# Design review: a minibinder against a bacterial DOPA-dioxygenase-like protein

## The starting design and how it sat

The starting design was a helical minibinder of 72 residues, and its target was a DOPA-dioxygenase-like protein from bacteria. All structures and changes in binding described here were computed, not measured.

Target sequence: MNKKTDITGFHAHIYFDTVSREAAARIREGLGAKFDVRLGRWHEQRVGPHPKSMYQVAFLPHQFGEVVPWLMVNREGLDILVHPETGDDVKDHTDNSLWLGEKLPLNIEFLQRLKTI

Starting binder sequence: MSALLRFFDSPRFQATLKDITDDEQKSAVKRIVAKLKKAPPSQYAELLEPLFAYLPDYPEIIEKLKELYAQQ

Predicted structure:
């Protein structure tokens, strides 16, 4: 294989609603206390392709093996998207994505449209 | 250059870009603005729609952009 996809980072998106916001806050506090990750802004309104409220957590490839298992057992039932940063947004949110819990309906058509314009 | 495109270089819009801390959000906004600067006016509506989707925290900016678009 003479070409490889570089992963420069990962994002986790913790999805929540009015009922689960306190759980999302506990997860966020836990992430900040245990890991040197970048905690993104609370998005109460939908942003980009994301179908509901969420916040982003950005972390480095070497942290994947600690952050993701922690999320697996501490997500309190919340749905979480984990995806790499490869430079291909569409593929990162589809073929390259990992869902903890239920796979939510991302606006992939939106991402595809941006790529072609 | 239209007033819409000039607004992206304004102090007000640049301050908005600096306020965006999430790298996915900032990168998307920058990419869409870059596409707008190279696009013919016939494509502005198609590019502004996704731009608005990345700026929900900045309703005043969205309203200004809609105003400037309507004046083109």
């Amino acid at each position: 294989m003479n070409k490889k996809t570089d992963i420069t980072g990962f994002h986790a998106h913790i999805y929540f609603d009015t009922v689960s916001r306190e759980a999302a806050a506990r997860i966020r506090e836990g992430l900040g206390a245990k890991f040197d990750v970048r905690l993104g802004r609370w998005h109460e309104q939908r942003v980009g392709p994301h179908p509901k409220s969420m916040y982003q957590v950005a972390f480095l490839p070497h942290q994947f093996g600690e952050v993701v298992p922690w999320l697996m057992v501490n997500r309190e039932g919340l749905d979480i998207l984990v995806h790499p940063e490869t430079g291909d947004d569409v593929k990162d949110h589809t073929d390259n994505s990992l869902w903890l819990g239920e796979k939510l309906p991302l606006n992939i058509e939106f991402l595809q449209r941006l790529k072609t314009i | 250059m239209s007033a819409l495109l000039r607004f992206f270089d304004s102090p007000r819009f640049q301050a908005t870009l600096k306020d965006i801390t999430d790298d996915e959000q900032k990168s998307a906004v920058k990419r869409i603005v870059a596409k707008l600067k190279k696009a013919p006016p016939s494509q502005y509506a198609e590019l502004l729609e996704p731009l608005f989707a990345y700026l929900p925290d900045y309703p005043e900016i969205i309203e200004k952009l809609k105003e400037l678009y309507a004046q083109q």

Binder residues D19, D22, P56, D57 and Y58 gathered around the target loop running from G40 to V47, making mostly polar contacts. At the start of helix 3, binder D23 and E24 formed hydrogen bonds to the target's strands. Further along, helices 3 and 4 covered a hydrophobic patch made of target F110, L114 and I117, with salt bridges from binder R31 to target D89 and from binder E49 to target R113.

Each candidate was made from the best design so far, called the parent, and compared with it.

## Helix 4 and the start of helix 3

The first candidate carried Y54F and was predicted to underperform the parent. Binder Y54 had rested against target G48, P49 and F110. Phenylalanine kept those contacts and added L114, while binder E24 lost its hydrogen bond to target H13. The missing hydroxyl had shown no hydrogen bond to the target, so the contacts did not clearly explain the decline.

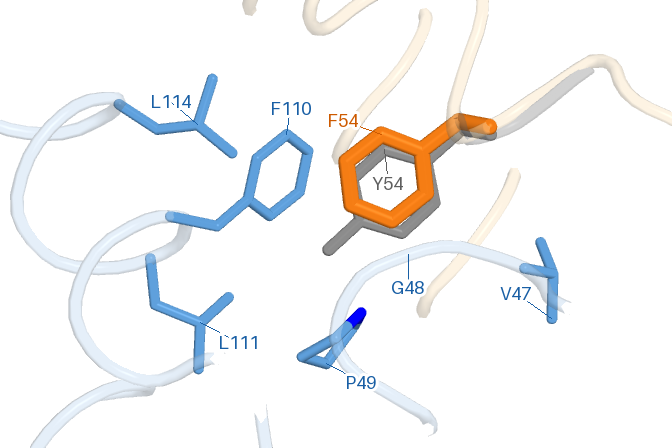
The binder's Y54F change near target G48, P49, F110 and L114, with the old side chain in gray, the new one in orange and target residues in blue. Each close-up shows one of several predicted models, with close polar atoms joined by dashes; a bond that most other predictions lack is treated as absent in the text.

The variant with D23E, D57S and Y58M was modelled to associate far less readily than the parent. Binder D23 had hydrogen-bonded to target H11 and Q56, D57 to target H43, and Y58 to target R41. The variant could not be placed reliably on the target. Disturbing polar contacts at both the strands and the loop may have been too much, but no single change could be blamed.

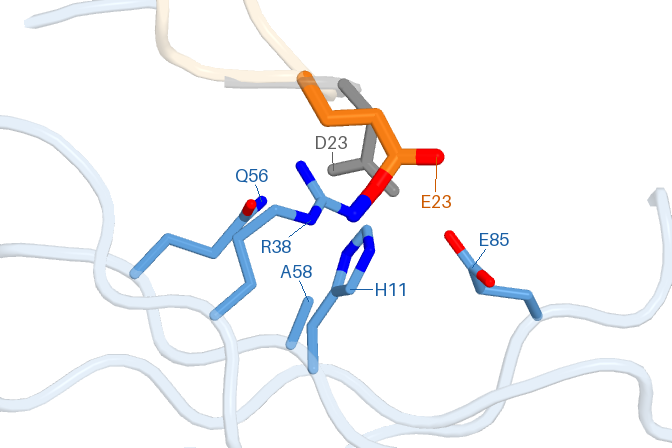
The binder's D23E change near target H11, R38, Q56 and E85.

Swapped into the parent, D23P, E24M and K35R severely impaired predicted binding. The first two removed the carboxylates that had bonded to target H11, Q56 and H13, and the third replaced a lysine that had bonded to the backbone of target I117. No dependable bound arrangement emerged. Loss of the acidic pair was a plausible cause, though it was not separated from the effects of adding proline or arginine.

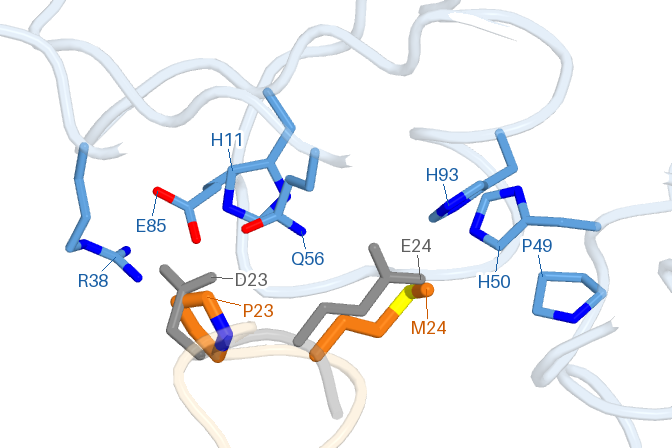
The binder's E24M and D23P changes near target H11, R38, H50, Q56 and H93.

A candidate with D23Y alone fell below the parent in predicted binding. Where aspartate had hydrogen-bonded to target H11 and Q56, tyrosine only grazed those residues, along with R38 and E85. This suggested that the polar site suited a compact carboxylate better than a bulky ring. The starting design remained the parent.

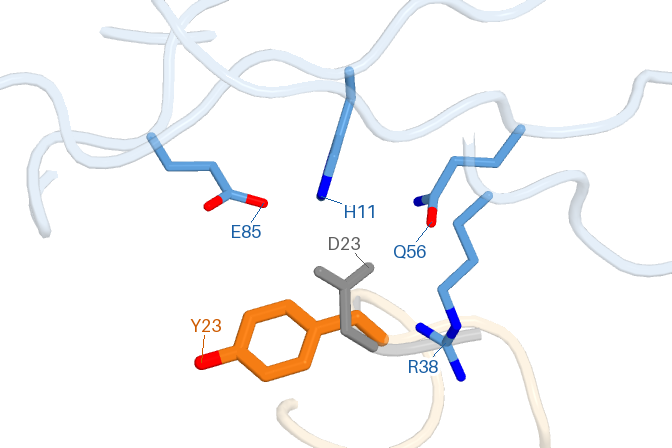
The binder's D23Y change near target H11, R38, Q56 and E85.

## Helix 4 and the loop after it

The D57E variant was predicted to associate far more readily than the parent. Glutamate kept the hydrogen bond that aspartate had made to target H43 and also lay against target R41. Its extra methylene probably gave it the reach to engage both, with a negative charge suited to the neighbouring arginine. D57E was carried forward.

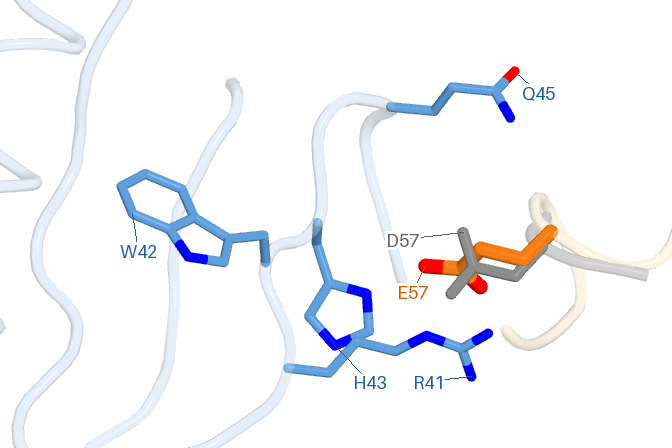
The binder's D57E change near target R41, W42, H43 and Q45.

Introduced into this new parent, E49D, P50L and P56N weakened computed binding. Binder D49 kept the salt bridge to target R113, and L50 touched target F110 and R113 where proline had touched F110 and L114. Binder N56 retained the backbone hydrogen bond to target Q45 and added one to the backbone of R46, but gave up proline's packing against Q45 and V47.

Among other shifts, binder E46 gained a salt bridge to target R113, while binder Y54 and E57 lost their packing on target F110 and R41 respectively. The new polar contacts may not have repaid the lost packing, though the three changes were not tested apart.

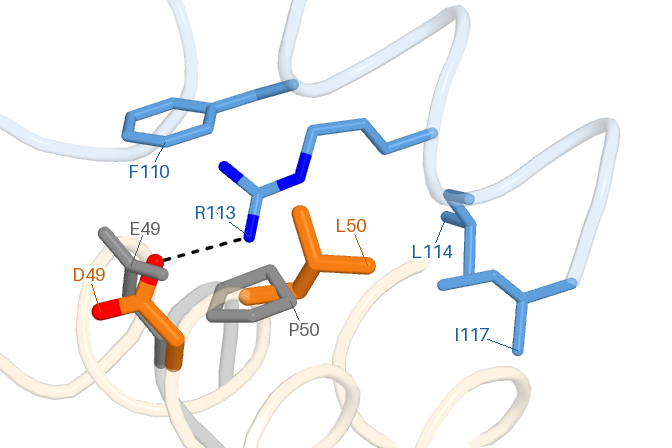
The binder's P50L and E49D changes near target F110, R113, L114 and I117.

## The contact faces of helices 3 and 4

The set E24H, Q25N and K35F was predicted to underperform the parent by a wide margin. Binder E24 had hydrogen-bonded to target H13 and H93, Q25 had leaned on target V47, and K35 had bonded to the backbone of target L114 and I117. Phenylalanine cannot donate lysine's hydrogen bonds, and histidine lacks glutamate's negative charge. Either could have mattered, but the variant's placement was too uncertain to tell.

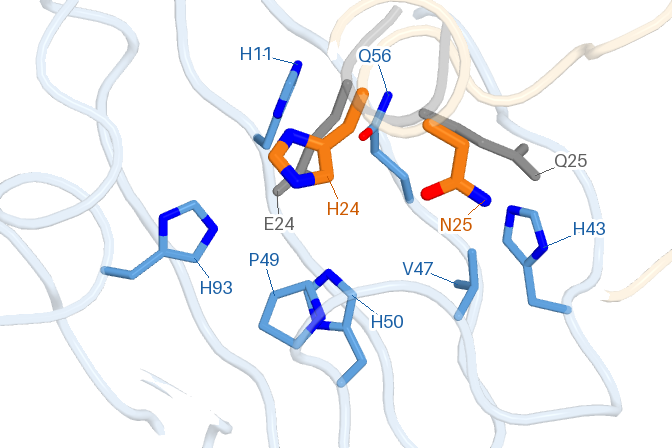
The binder's E24H and Q25N changes, laid onto the earlier design's pose, near target H11, V47, H50 and H93.

The variant carrying I32L, E46V and L47F was expected to associate about as readily as the parent. Binder position 32 still met target L114, and positions 46 and 47 still met target I117, although binder E24 lost its bond to target H13. This edge of the patch appeared to accept several nonpolar shapes. The changes were not kept.

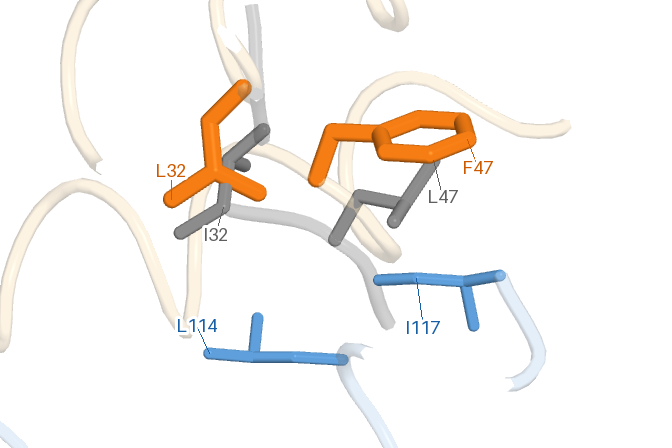
The binder's I32L and L47F changes near target L114 and I117.

Placed in the parent together, E49Q, A53L and Y58Q sharply reduced predicted binding. Binder L53 behaved like alanine, keeping the backbone hydrogen bond with target G48 and the contact with F110. Neither glutamine held on to the target, so the salt bridge to R113 and the tyrosine's hydrogen bond to R41 disappeared. Binder D19 and E57 also let go of target R41, while E24 gained a bond to target H50. The broad retreat from R41 was a likely contributor, though no change was isolated.

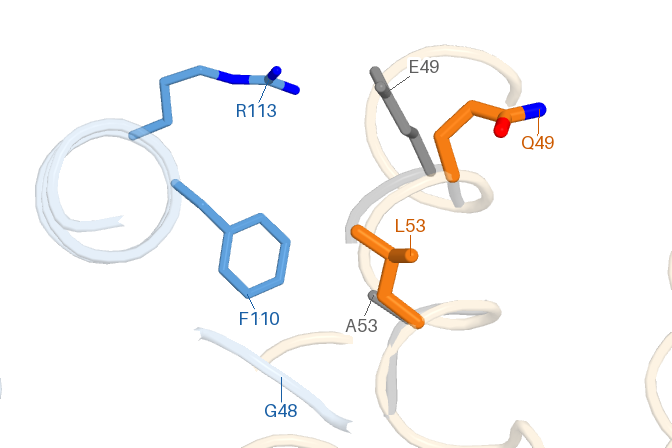
The binder's A53L and E49Q changes near target G48, F110 and R113.

## The binder's periphery and the hydrophobic patch

The candidate with binder change P41V roughly matched the parent in predicted binding. Neither proline nor valine at this helix 4 position made a lasting contact with the target, which was consistent with the result. The parent was retained.

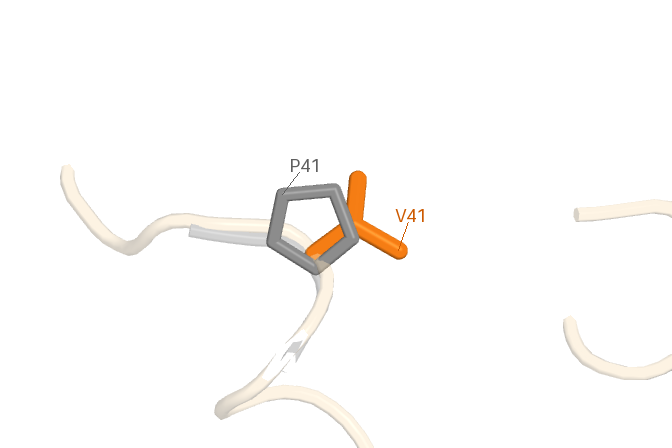
The binder's P41V change, with no target residue close enough to be drawn.

The A3P variant was modelled to associate about as readily as the parent. This helix 1 position stayed off the interface, and the only gain was binder D22 settling against target R41. Proline is often tolerated in a helix's first turn, which may explain the lack of a penalty. It was not carried forward.

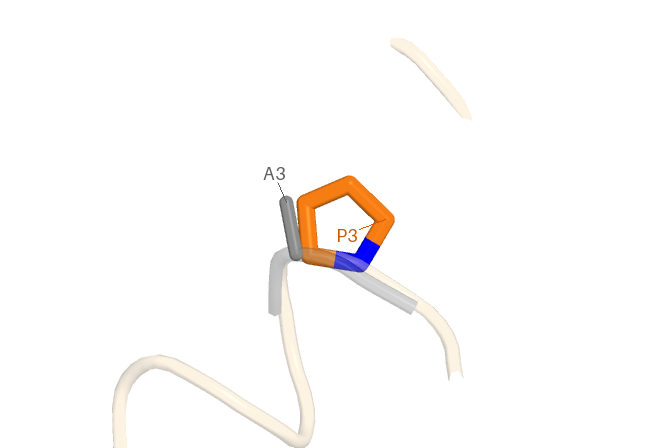
The binder's A3P change, with no target residue near enough to appear.

Swapped into the parent, M1Q, R31M and P50A boosted predicted binding. Binder position 1 had no stable target contact before or after. On helix 3, M31 traded arginine's salt bridge with target D89 for packing against target L114. On helix 4, A50 stayed on target F110 but no longer reached L114. Target R113 switched its salt bridge from binder E49 to E46, and binder E24 lost its bond to target H13.

A flexible nonpolar methionine together with a small, helix-favoring alanine may have fitted the patch better, but the credit belonged to the set. All three changes joined D57E in the parent.

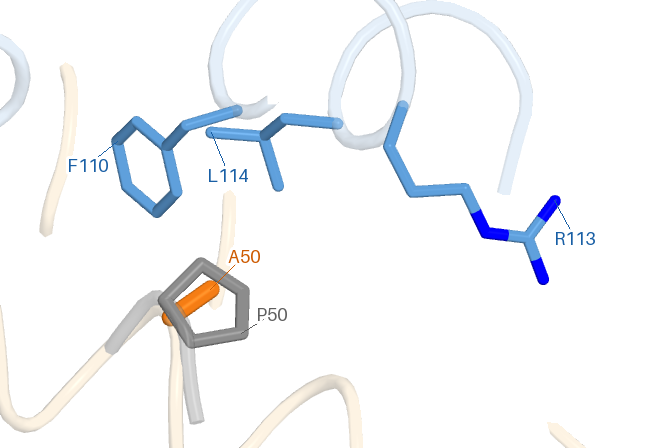
The binder's P50A change near target F110, R113 and L114.

## Helices 2 and 4

With D19Q, the next candidate stood about level with the parent in predicted binding. The salt bridge from binder helix 2 to target R41 dwindled to a glancing contact, and binder E24 regained its bond to target H13. The charge seemed dispensable, perhaps because binder D22, E57 and Y58 still engaged R41. The parent kept D19.

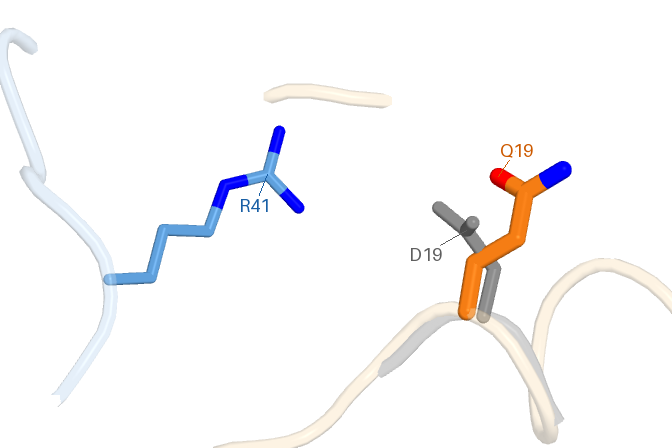
The binder's D19Q change near target R41.

The variant with D19E, A50F and Y54M was predicted to associate less readily than the parent. Binder E19 lost the salt bridge to target R41. Binder F50 spread beyond target F110 to R113, L114 and I117, while M54 kept target G48 and F110 but lost P49. Elsewhere, binder Q25 left target V47, K35 lost its bond to the backbone of target L114, and E46 stopped packing against target R113. The large ring may have crowded its neighbours, though the other changes could also have been responsible.

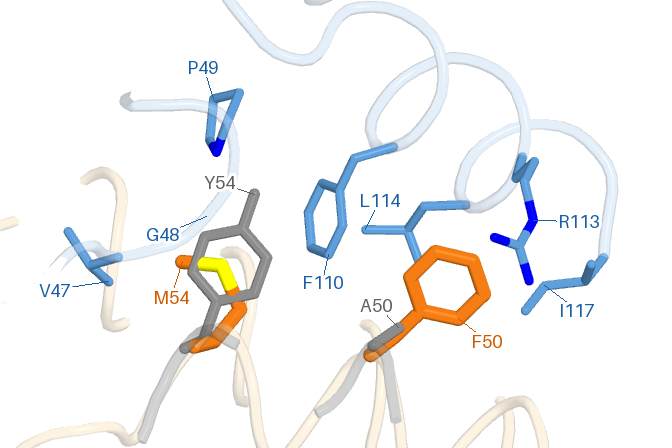
The binder's Y54M and A50F changes near target G48, P49, F110, R113, L114 and I117.

## The acidic pair facing the target's strands

Introduced alone, D23L impaired computed binding relative to the parent. Binder D23 had hydrogen-bonded to target H11 and Q56 and formed a salt bridge with R38, despite lying near the like charge of E85. Leucine merely rested against R38. Binder E24 took over the bonds to H11 and Q56 but gave up its own to target H93. As with tyrosine, the result suggested that the aspartate's polar contacts outweighed any repulsion.

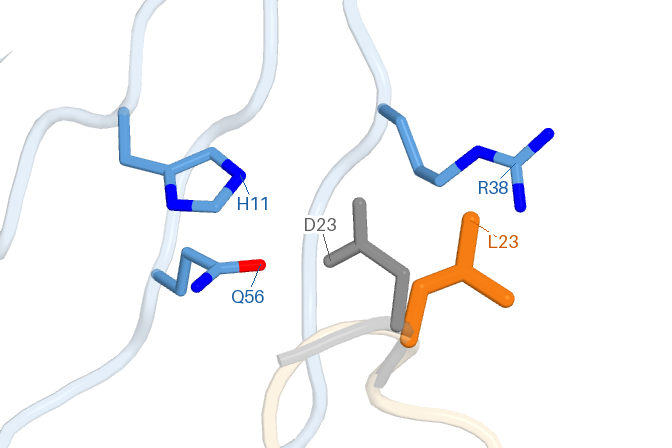
The binder's D23L change near target H11, R38 and Q56.

The E24Y candidate was predicted to underperform the parent. Binder E24 had lain against target H11 and hydrogen-bonded to H93, close to the negative charge of target D89. Tyrosine instead bonded to target H43 and pressed against Q56. Binder D23 lost its bonds to H11 and Q56, and Y54 lost contact with target P49, so the ring probably disrupted more than it added.

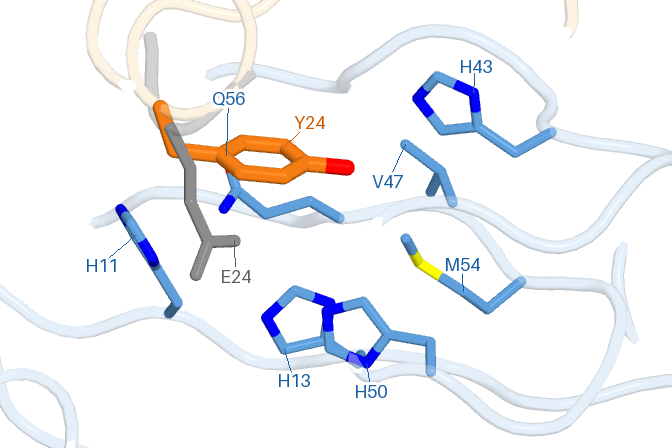
The binder's E24Y change near target H11, H13, H43 and Q56.

## The whole interface

The best design carried M1Q, R31M, P50A and D57E. It was predicted to bind far better than the starting design, and its interface was modelled with confidence.

Final binder sequence: QSALLRFFDSPRFQATLKDITDDEQKSAVKMIVAKLKKAPPSQYAELLEALFAYLPEYPEIIEKLKELYAQQ

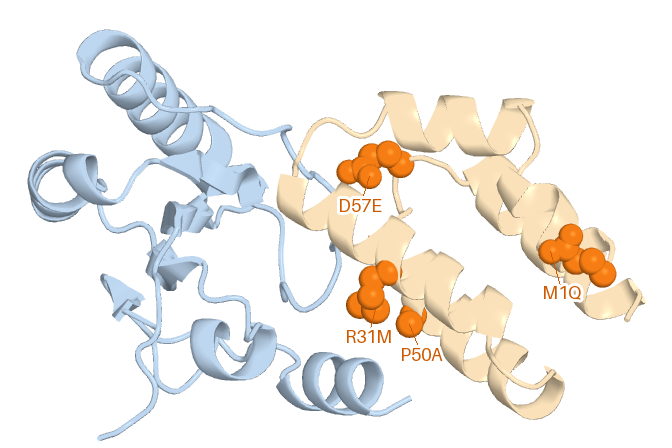
The final complex, with the target in pale blue, the binder in pale orange and the side chains that differ from the start as orange spheres.

At the target's strands, the predictions favored an acidic pair on the binder: D23 facing target H11, R38 and Q56, and E24 facing target H11 and H93. At the loop around target R41 and H43, they favored glutamate over aspartate at binder position 57, the only gain traced to a single change. Binder D22, P56 and Y58 supported that loop contact, while the charge at position 19 appeared optional.

Over target F110, L114 and I117, the predictions favored nonpolar side chains, with binder M31 and A50 supported only as part of a set and some latitude at positions 32, 46 and 47. Binder K35 and the backbone of A53 supplied hydrogen bonds to the target's backbone, and tyrosine was preferred to phenylalanine at position 54.

The changes to avoid, by these predictions, were leucine or tyrosine at binder position 23 and tyrosine at 24. Less certainly, because they came with other changes, bulky residues at position 50 and replacements of K35 or Y58 were also disfavored.